# Side-chain substitutions in a nanobody against a PadR family regulator

The starting design is a nanobody modelled against a PadR family transcriptional regulator from *Arsenicicoccus dermatophilus*. All structures and binding effects here are model predictions, and experiments might show something different.

Target sequence: MKDVDARWPQAWVRAVLEPALLTVLATGPAHGYALAEALADAGFGRLRGGSLYPVLARLEEAGHVTTTWQEGAGGPGRRTYAITAKGHARRAQELAEITALVHVLHDWESATGDPDPDAKEEP

Starting nanobody: QVQLVESGGGLVQAGGTLKLSCAASGSTFDFLIMAWYRQAPGKQRELVASIFRNGYTNYADSVKGRFTISKDNAENTLYLRMNSLKPEDTAVYYCKALLTVDGQLHVYWGQGTQVTVSS

Folding the sequences together gives this model.
């Protein structure tokens, strides 16, 4: 489905949504609204609550985020999400694996050549 | 209290140029992302361009190559330079910022500035 604000294919968005959420939360705790707005600004499209909140729940169950419930001053209460130390480690691992995957794809194109064309012979 | 104030809108002929500004005040300038959105009559607000703390930028396909987002950290100001304007660019343009305030990420919106492109 095409989303007006989406830059990336939906399959890619789904694949990286967990590290994307952890990346936003690495900058500070946030409500689900702020998380959705950050993702929209990054070109992920307007994620509906049925797509966003199940992922946040999985992250909480796995110990990567914690939640705090706040009572609303004149409306319903809301959850604030915060990344944990385990979440920071998970984020770093996932980003490193995505980077490695990109290198695998590039290296397949160049793999038939051995040896390394940029090898140097000295310090 | 964080406030965002847009300026630079107006009436311009097709093919023309405008530069929008958004001044941020009321907090230390430490945004995660700032963005320009626009809303034409009868349509939903849509992302035009965004800029991340590290300088990465993102543009809607409809403005790519014509619009440039930039920021001046010393002046706490976000810019949108709009070249080769078209009638379909007519909209109210809004500044948006995601800022950490009191240790928590919040979303702030400006009041908007009208851009009208005549054919």
């Amino acid at each position: 489905m095409k989303d007006v604000d989406a830059r990336w294919p939906q399959a890619w968005v789904r694949a990286v949504l967990e590290p994307a959420l952890l990346t936003v939360l690495a900058t500070g705790p946030a409500h689900g609204y702020a998380l959705a707005e950050a993702l929209a600004d990054a070109g992920f499209g307007r994620l509906r609550g049925g797509s966003l909140y199940p992922v946040l729940a999985r992250l909480e169950e796995a110990g990567h985020v914690t939640t705090t419930w706040q009572e609303g001053a004149g409306g319903p209460g809301r959850r604030t999400y915060a990344i944990t130390a385990k979440g920071h480690a998970r984020r770093a691992q996932e980003l490193a694996e995505i980077t490695a995957l990109v290198h695998v794809l590039h290296d397949w194109e160049s793999a038939t050549g051995d040896p390394d064309p940029d090898a140097k012979e000295e310090p | 209290q964080v406030q965002l104030v847009e300026s630079g809108g107006g009436l311009v002929q097709a093919g023309g140029t405008l530069k929008l500004s958004c001044a941020a005040s009321g907090s230390t300038f430490d945004f995660l992302i700032m963005a320009w959105y626009r809303q034409a009559p009868g349509k939903q607000r849509e992302l035009v361009a965004s800029i991340f703390r590290n300088g990465y930028t993102n543009y809607a396909d409809s403005v790519k190559g014509r619009f440039t987002i930039s920021k001046d950290n010393a002046e706490n100001t976000l810019y949108l330079r709009m070249n080769s304007l078209k009638p379909e660019d007519t909209a109210v343009y809004y500044c948006k910022a995601l800022l950490t305030v009191d240790g928590q990420l919040h979303v702030y919106w400006g009041q908007g500035t009208q851009v009208t492109v005549s054919s």

Residues are numbered sequentially along each chain, without an antibody numbering scheme. The nanobody lies across a target helix carrying Y33, A34, E37, A38, D41 and A42. From CDR3, K96 forms salt bridges with the target's E37 and D41, while L98, L105 and V107 pack along the helix. Framework Y37 and CDR2 residues S50 and N58 hydrogen-bond to target D41, and I33 of CDR1 rests against it.

Each variant is compared with the template, the best design up to that point. Substitutions are always in the nanobody.

## 1. S50L + R53A

Binding after S50L + R53A is predicted to be much weaker. In CDR2, S50 hydrogen-bonds to the backbone of target D41, whereas leucine can only pack there. R53 merely grazes target T27, and alanine makes no lasting contact. Framework L47 also loses its backbone bond to target D5 and its packing on D41. The missing hydroxyl is a plausible cause, though the substitutions are not separated.

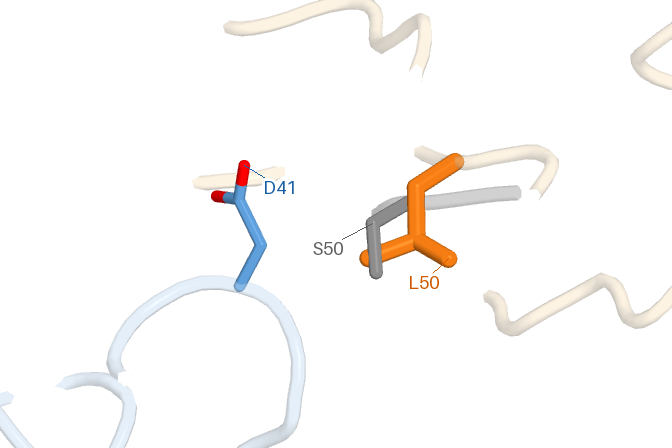
S50L beside target D41, with the old side chain in gray, the new one in orange and the target's residues in blue. Dashes in these pictures mark polar contacts in a single prediction; the description keeps to bonds found in a majority of the models.

## 2. F52L + L98I

Given F52L + L98I, the variant is expected to surpass the template in binding. Both positions stay hydrophobic and keep their partners: L52 in CDR2 packs on target A42, and I98 in CDR3 on target E37 and A38. Nanobody Y37 gains a hydrogen bond to target R46, while L47, K96 and L105 each lose a contact. The new shapes may seat the nanobody better, but this variant cannot show which matters. It becomes the template.

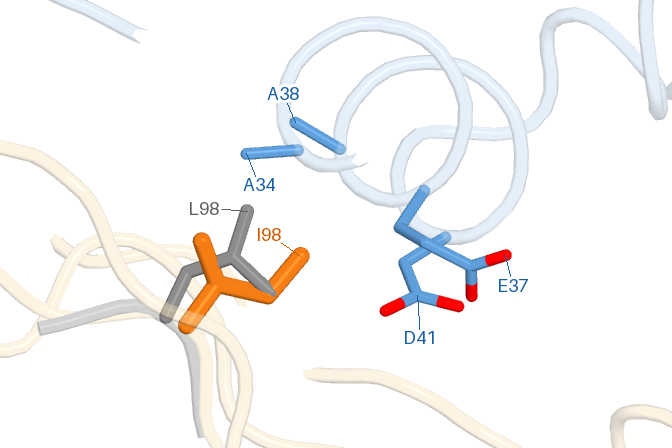
L98I with target A34, E37, A38 and D41.

## 3. I33K + Q104I

The I33K + Q104I variant is predicted to bind far worse. In the template, I33 packs on target A38 and D41, and Q104 in CDR3 hydrogen-bonds to target H31. The variant has no reliable pose, so its contacts cannot be read. Placing a charge at a packed site and removing a polar partner are both possible costs.

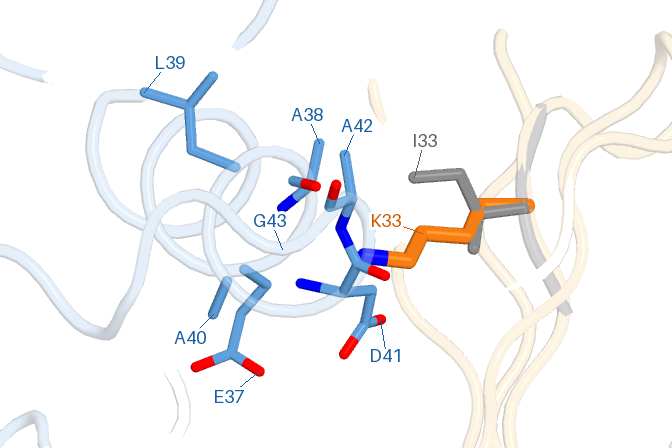
I33K laid onto the template's pose, near target A38, D41 and A42.

## 4. I33Y + K96H

In the model, I33Y + K96H appears strongly unfavorable to binding. Again, no placement can be trusted. Tyrosine may be too bulky for the space beside target A38, and histidine, shorter than lysine and mostly neutral, is unlikely to reproduce the salt bridges to target E37 and D41.

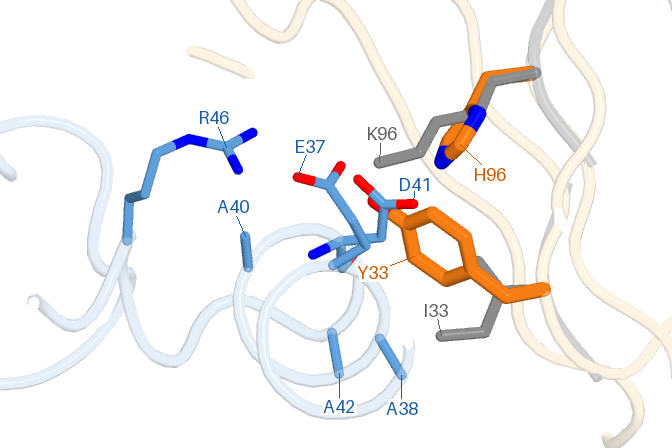
I33Y + K96H overlaid on the template's pose, with target E37, A38, D41 and R46.

## 5. I33V + K96V

Computed binding after I33V + K96V is much weaker. The model finds no dependable binding arrangement. Valine is a modest trimming at position 33, but at 96 it removes the charge facing the target's acidic E37 and D41. That loss is the more obvious suspect, although position 33 may contribute.

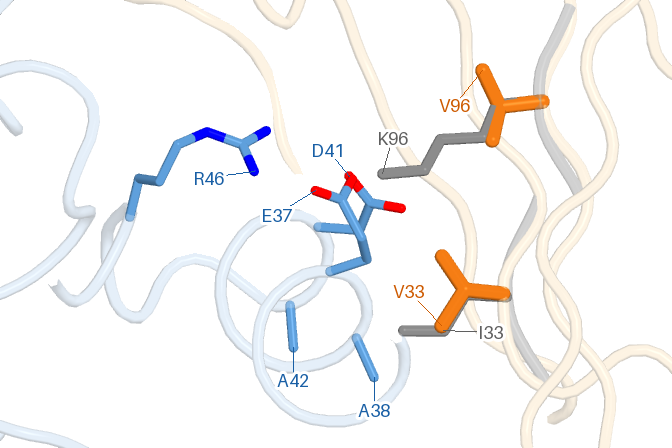
I33V + K96V superimposed on the template's pose, with target E37, A38 and D41.

## 6. I98S

With I98S, the variant is expected to fall short of the template. Isoleucine packs on target E37 and A38, while serine only brushes A38 and D41. The bond from nanobody Y37 to target R46 also disappears. A small polar side chain probably leaves this stretch of helix poorly covered.

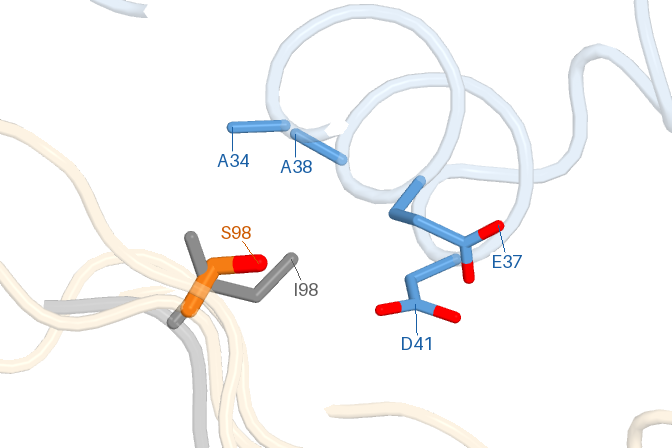
I98S facing target A34, E37, A38 and D41.

## 7. I33L

The I33L variant binds far worse in the prediction. Leucine still packs on target A38 and D41, and nanobody Q104 even gains a hydrogen bond to target Q70, so the contacts do not explain the drop. Because leucine and isoleucine are isomers, the result suggests that this site is sensitive to side-chain shape.

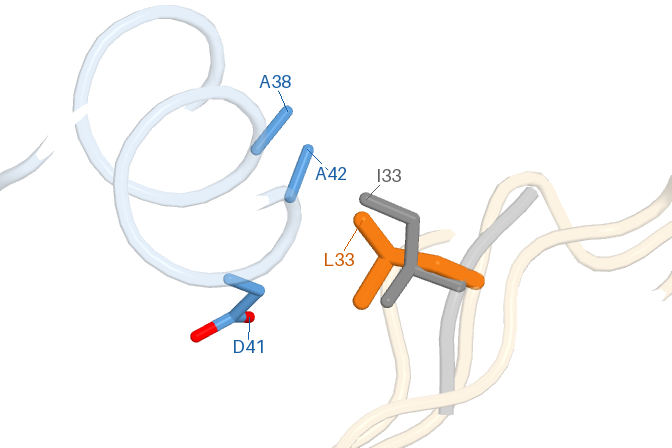
I33L against target A38, D41 and A42.

## 8. Q104M

Q104M appears to favor binding in the model. Glutamine's hydrogen bond to target H31 gives way to methionine packing across the target's P29, A30, H31 and T80. Nanobody T100 also gains a hydrogen bond to the backbone of target T27. A flexible, nonpolar chain seems to suit this loop and neighboring strand better than an amide does. The substitution is carried forward.

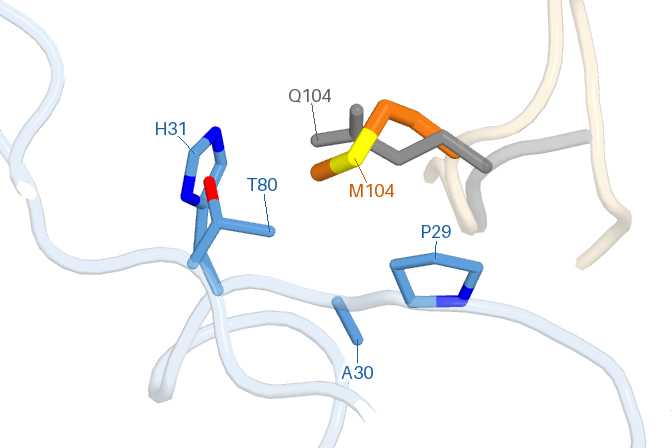
Q104M among target P29, A30, H31 and T80.

## 9. R53S + H106Q

Predicted binding after R53S + H106Q is stronger. Neither position 53 in CDR2 nor 106 in CDR3 touches the target consistently, before or after. Framework K64 is no longer close to the like-charged target R7, which may relieve some repulsion, but direct contacts offer no explanation. Both substitutions join the template, with their separate effects unknown.

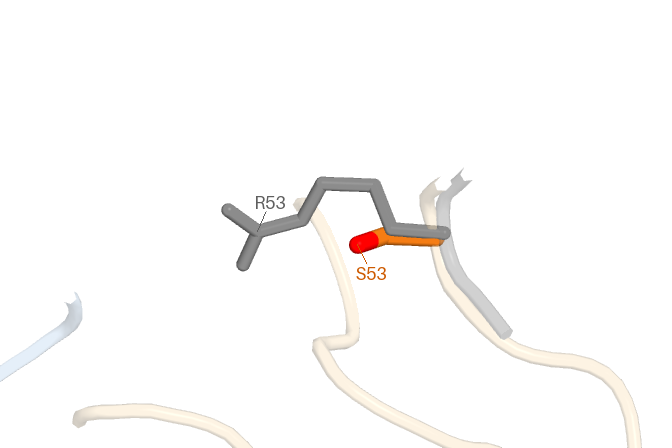
R53S, with no target residue close enough to be drawn.

## 10. I33K + T100N

Given I33K + T100N, the variant is expected to bind far less well than the template. In CDR3, N100 preserves threonine's bond to the backbone of target T27. K33, however, loses isoleucine's packing and only skims target V24, T27 and A38, forming no salt bridge with D41. Among other shifts, nanobody Y37 stops packing on D41. The pattern points toward the lysine without excluding a cost from asparagine.

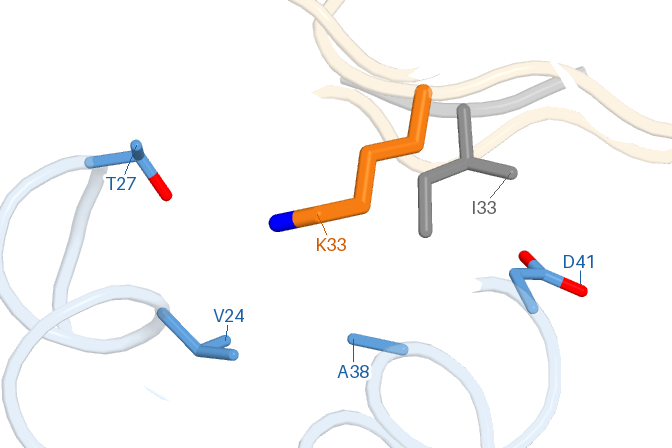
I33K with target V24, T27, A38 and D41.

## 11. I98V + V107F

The I98V + V107F variant is modelled as a much poorer binder. In CDR3, F107 packs on target Y33, A34 and E37, as valine did, while the shorter V98 hardly reaches the helix. Nanobody N58 loses its bonds to target R7 and D41, and S50 its packing on D41. Too little bulk at 98, too much at 107, or both may unsettle the CDR2 side of the interface.

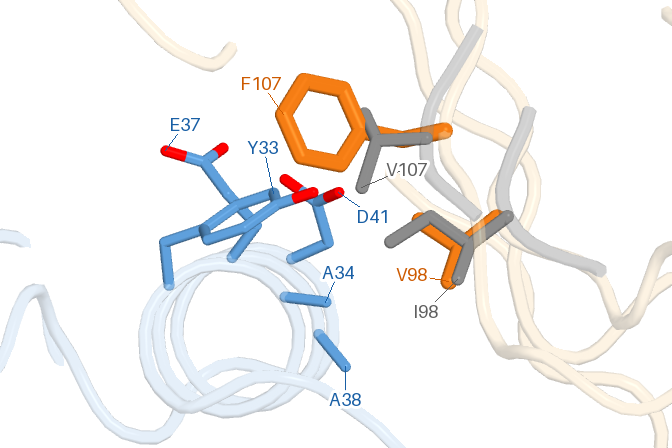
I98V + V107F along target Y33, A34, E37, A38 and D41.

## 12. L52F + I98L

Restoring two starting residues through L52F + I98L appears unfavorable to predicted binding. F52 packs on target A42, as leucine did, but L98 keeps only target A38 and loses E37. Nanobody T100 loses its bond to target T27, and K64 again approaches target R7. The result agrees with variant 2, still without separating the positions.

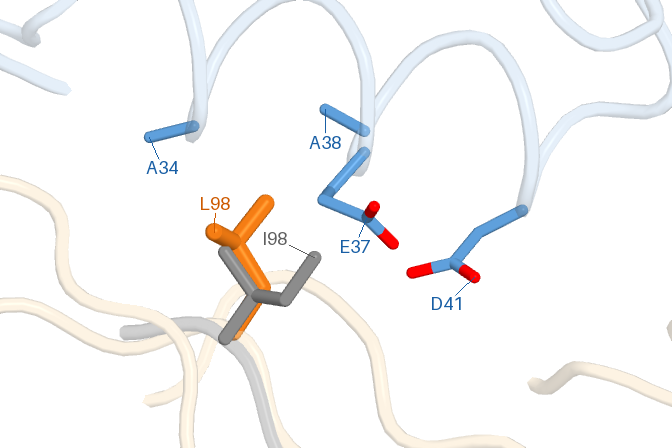
I98L near target A34, E37, A38 and D41.

## 13. N58Y

Binding after N58Y is computed to be about the same. Asparagine hydrogen-bonds to target R7 and the D41 backbone. Tyrosine instead bonds to the backbone of target D5 and packs on R7 and G43. Nanobody L47 gains packing on D41, while T100 loses its bond to target T27. These exchanges apparently balance, and the template keeps N58.

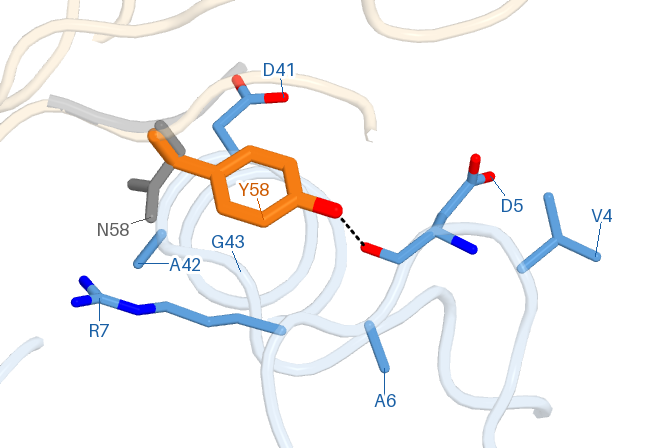
N58Y with target D5, R7, D41 and G43.

## 14. T100I

With T100I, the variant is expected to fall far short of the template. Isoleucine packs on target T27 but has no hydroxyl to bond with its backbone, and nanobody L105 loses its packing on target A34. Variant 13 lost the same bond without a net penalty, so the larger nonpolar side chain may also disturb how CDR3 sits.

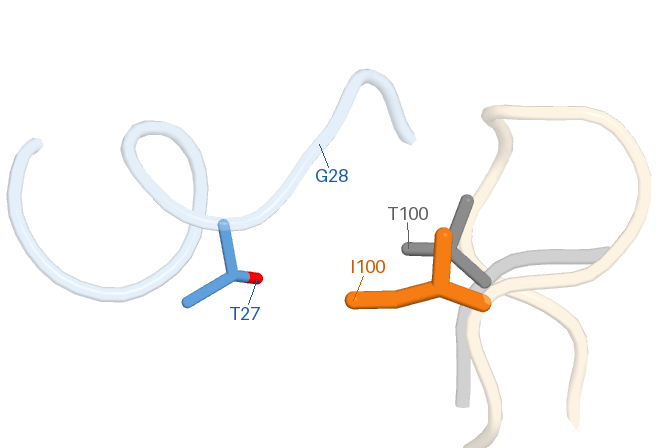
T100I beside target T27 and G28.

## 15. I98L

The I98L variant is predicted to bind about as well as the template, which keeps I98. Leucine packs on target E37 and A38 just as isoleucine does. Since this substitution alone is neutral, position 52 probably accounts for the outcomes of variants 2 and 12, with leucine fitting beside target A42 better than phenylalanine.

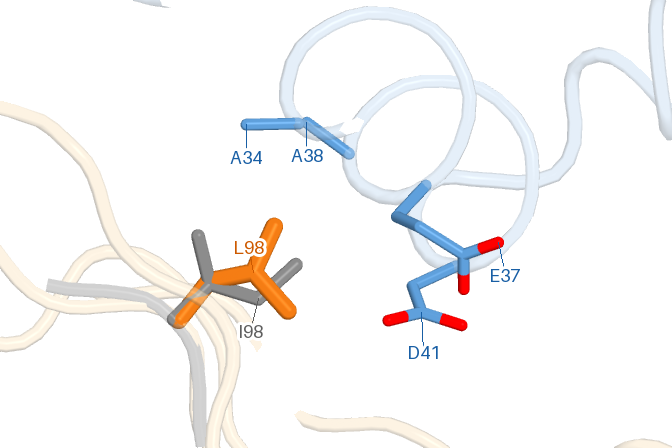
I98L alongside target A34, E37, A38 and D41.

## The resulting design

The best design overall is variant 9, carrying F52L + R53S + L98I + Q104M + H106Q. It has a confidently modelled interface and is predicted to bind far better than the starting nanobody.

Final nanobody: QVQLVESGGGLVQAGGTLKLSCAASGSTFDFLIMAWYRQAPGKQRELVASILSNGYTNYADSVKGRFTISKDNAENTLYLRMNSLKPEDTAVYYCKAILTVDGMLQVYWGQGTQVTVSS

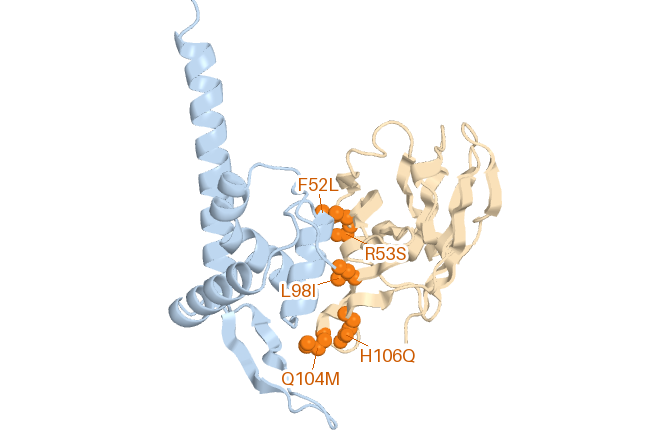
The final complex, with the target in pale blue, the nanobody in pale orange and the side chains that differ from the start as orange spheres.

## What the target wants from a binder

The predictions favor a binder that meets the target's E37 and D41 with charged and polar groups and covers the neighboring alanines with well-fitted aliphatic side chains. In the nanobody, K96 supplies the salt bridges, and Y37 and S50 the hydrogen bonds, although none was changed alone. Packing is best served by isoleucine at 33, leucine at 52, either of these at 98, and methionine at 104. Small, polar threonine suits position 100, while 58 accepts asparagine or tyrosine.

The predictions argue against replacing I33, even with leucine, and against serine at 98 or isoleucine at 100. On the less certain evidence of paired substitutions, they also discourage removing the charge at 96 or the hydroxyl at 50, and placing valine at 98 or phenylalanine at 52 or 107.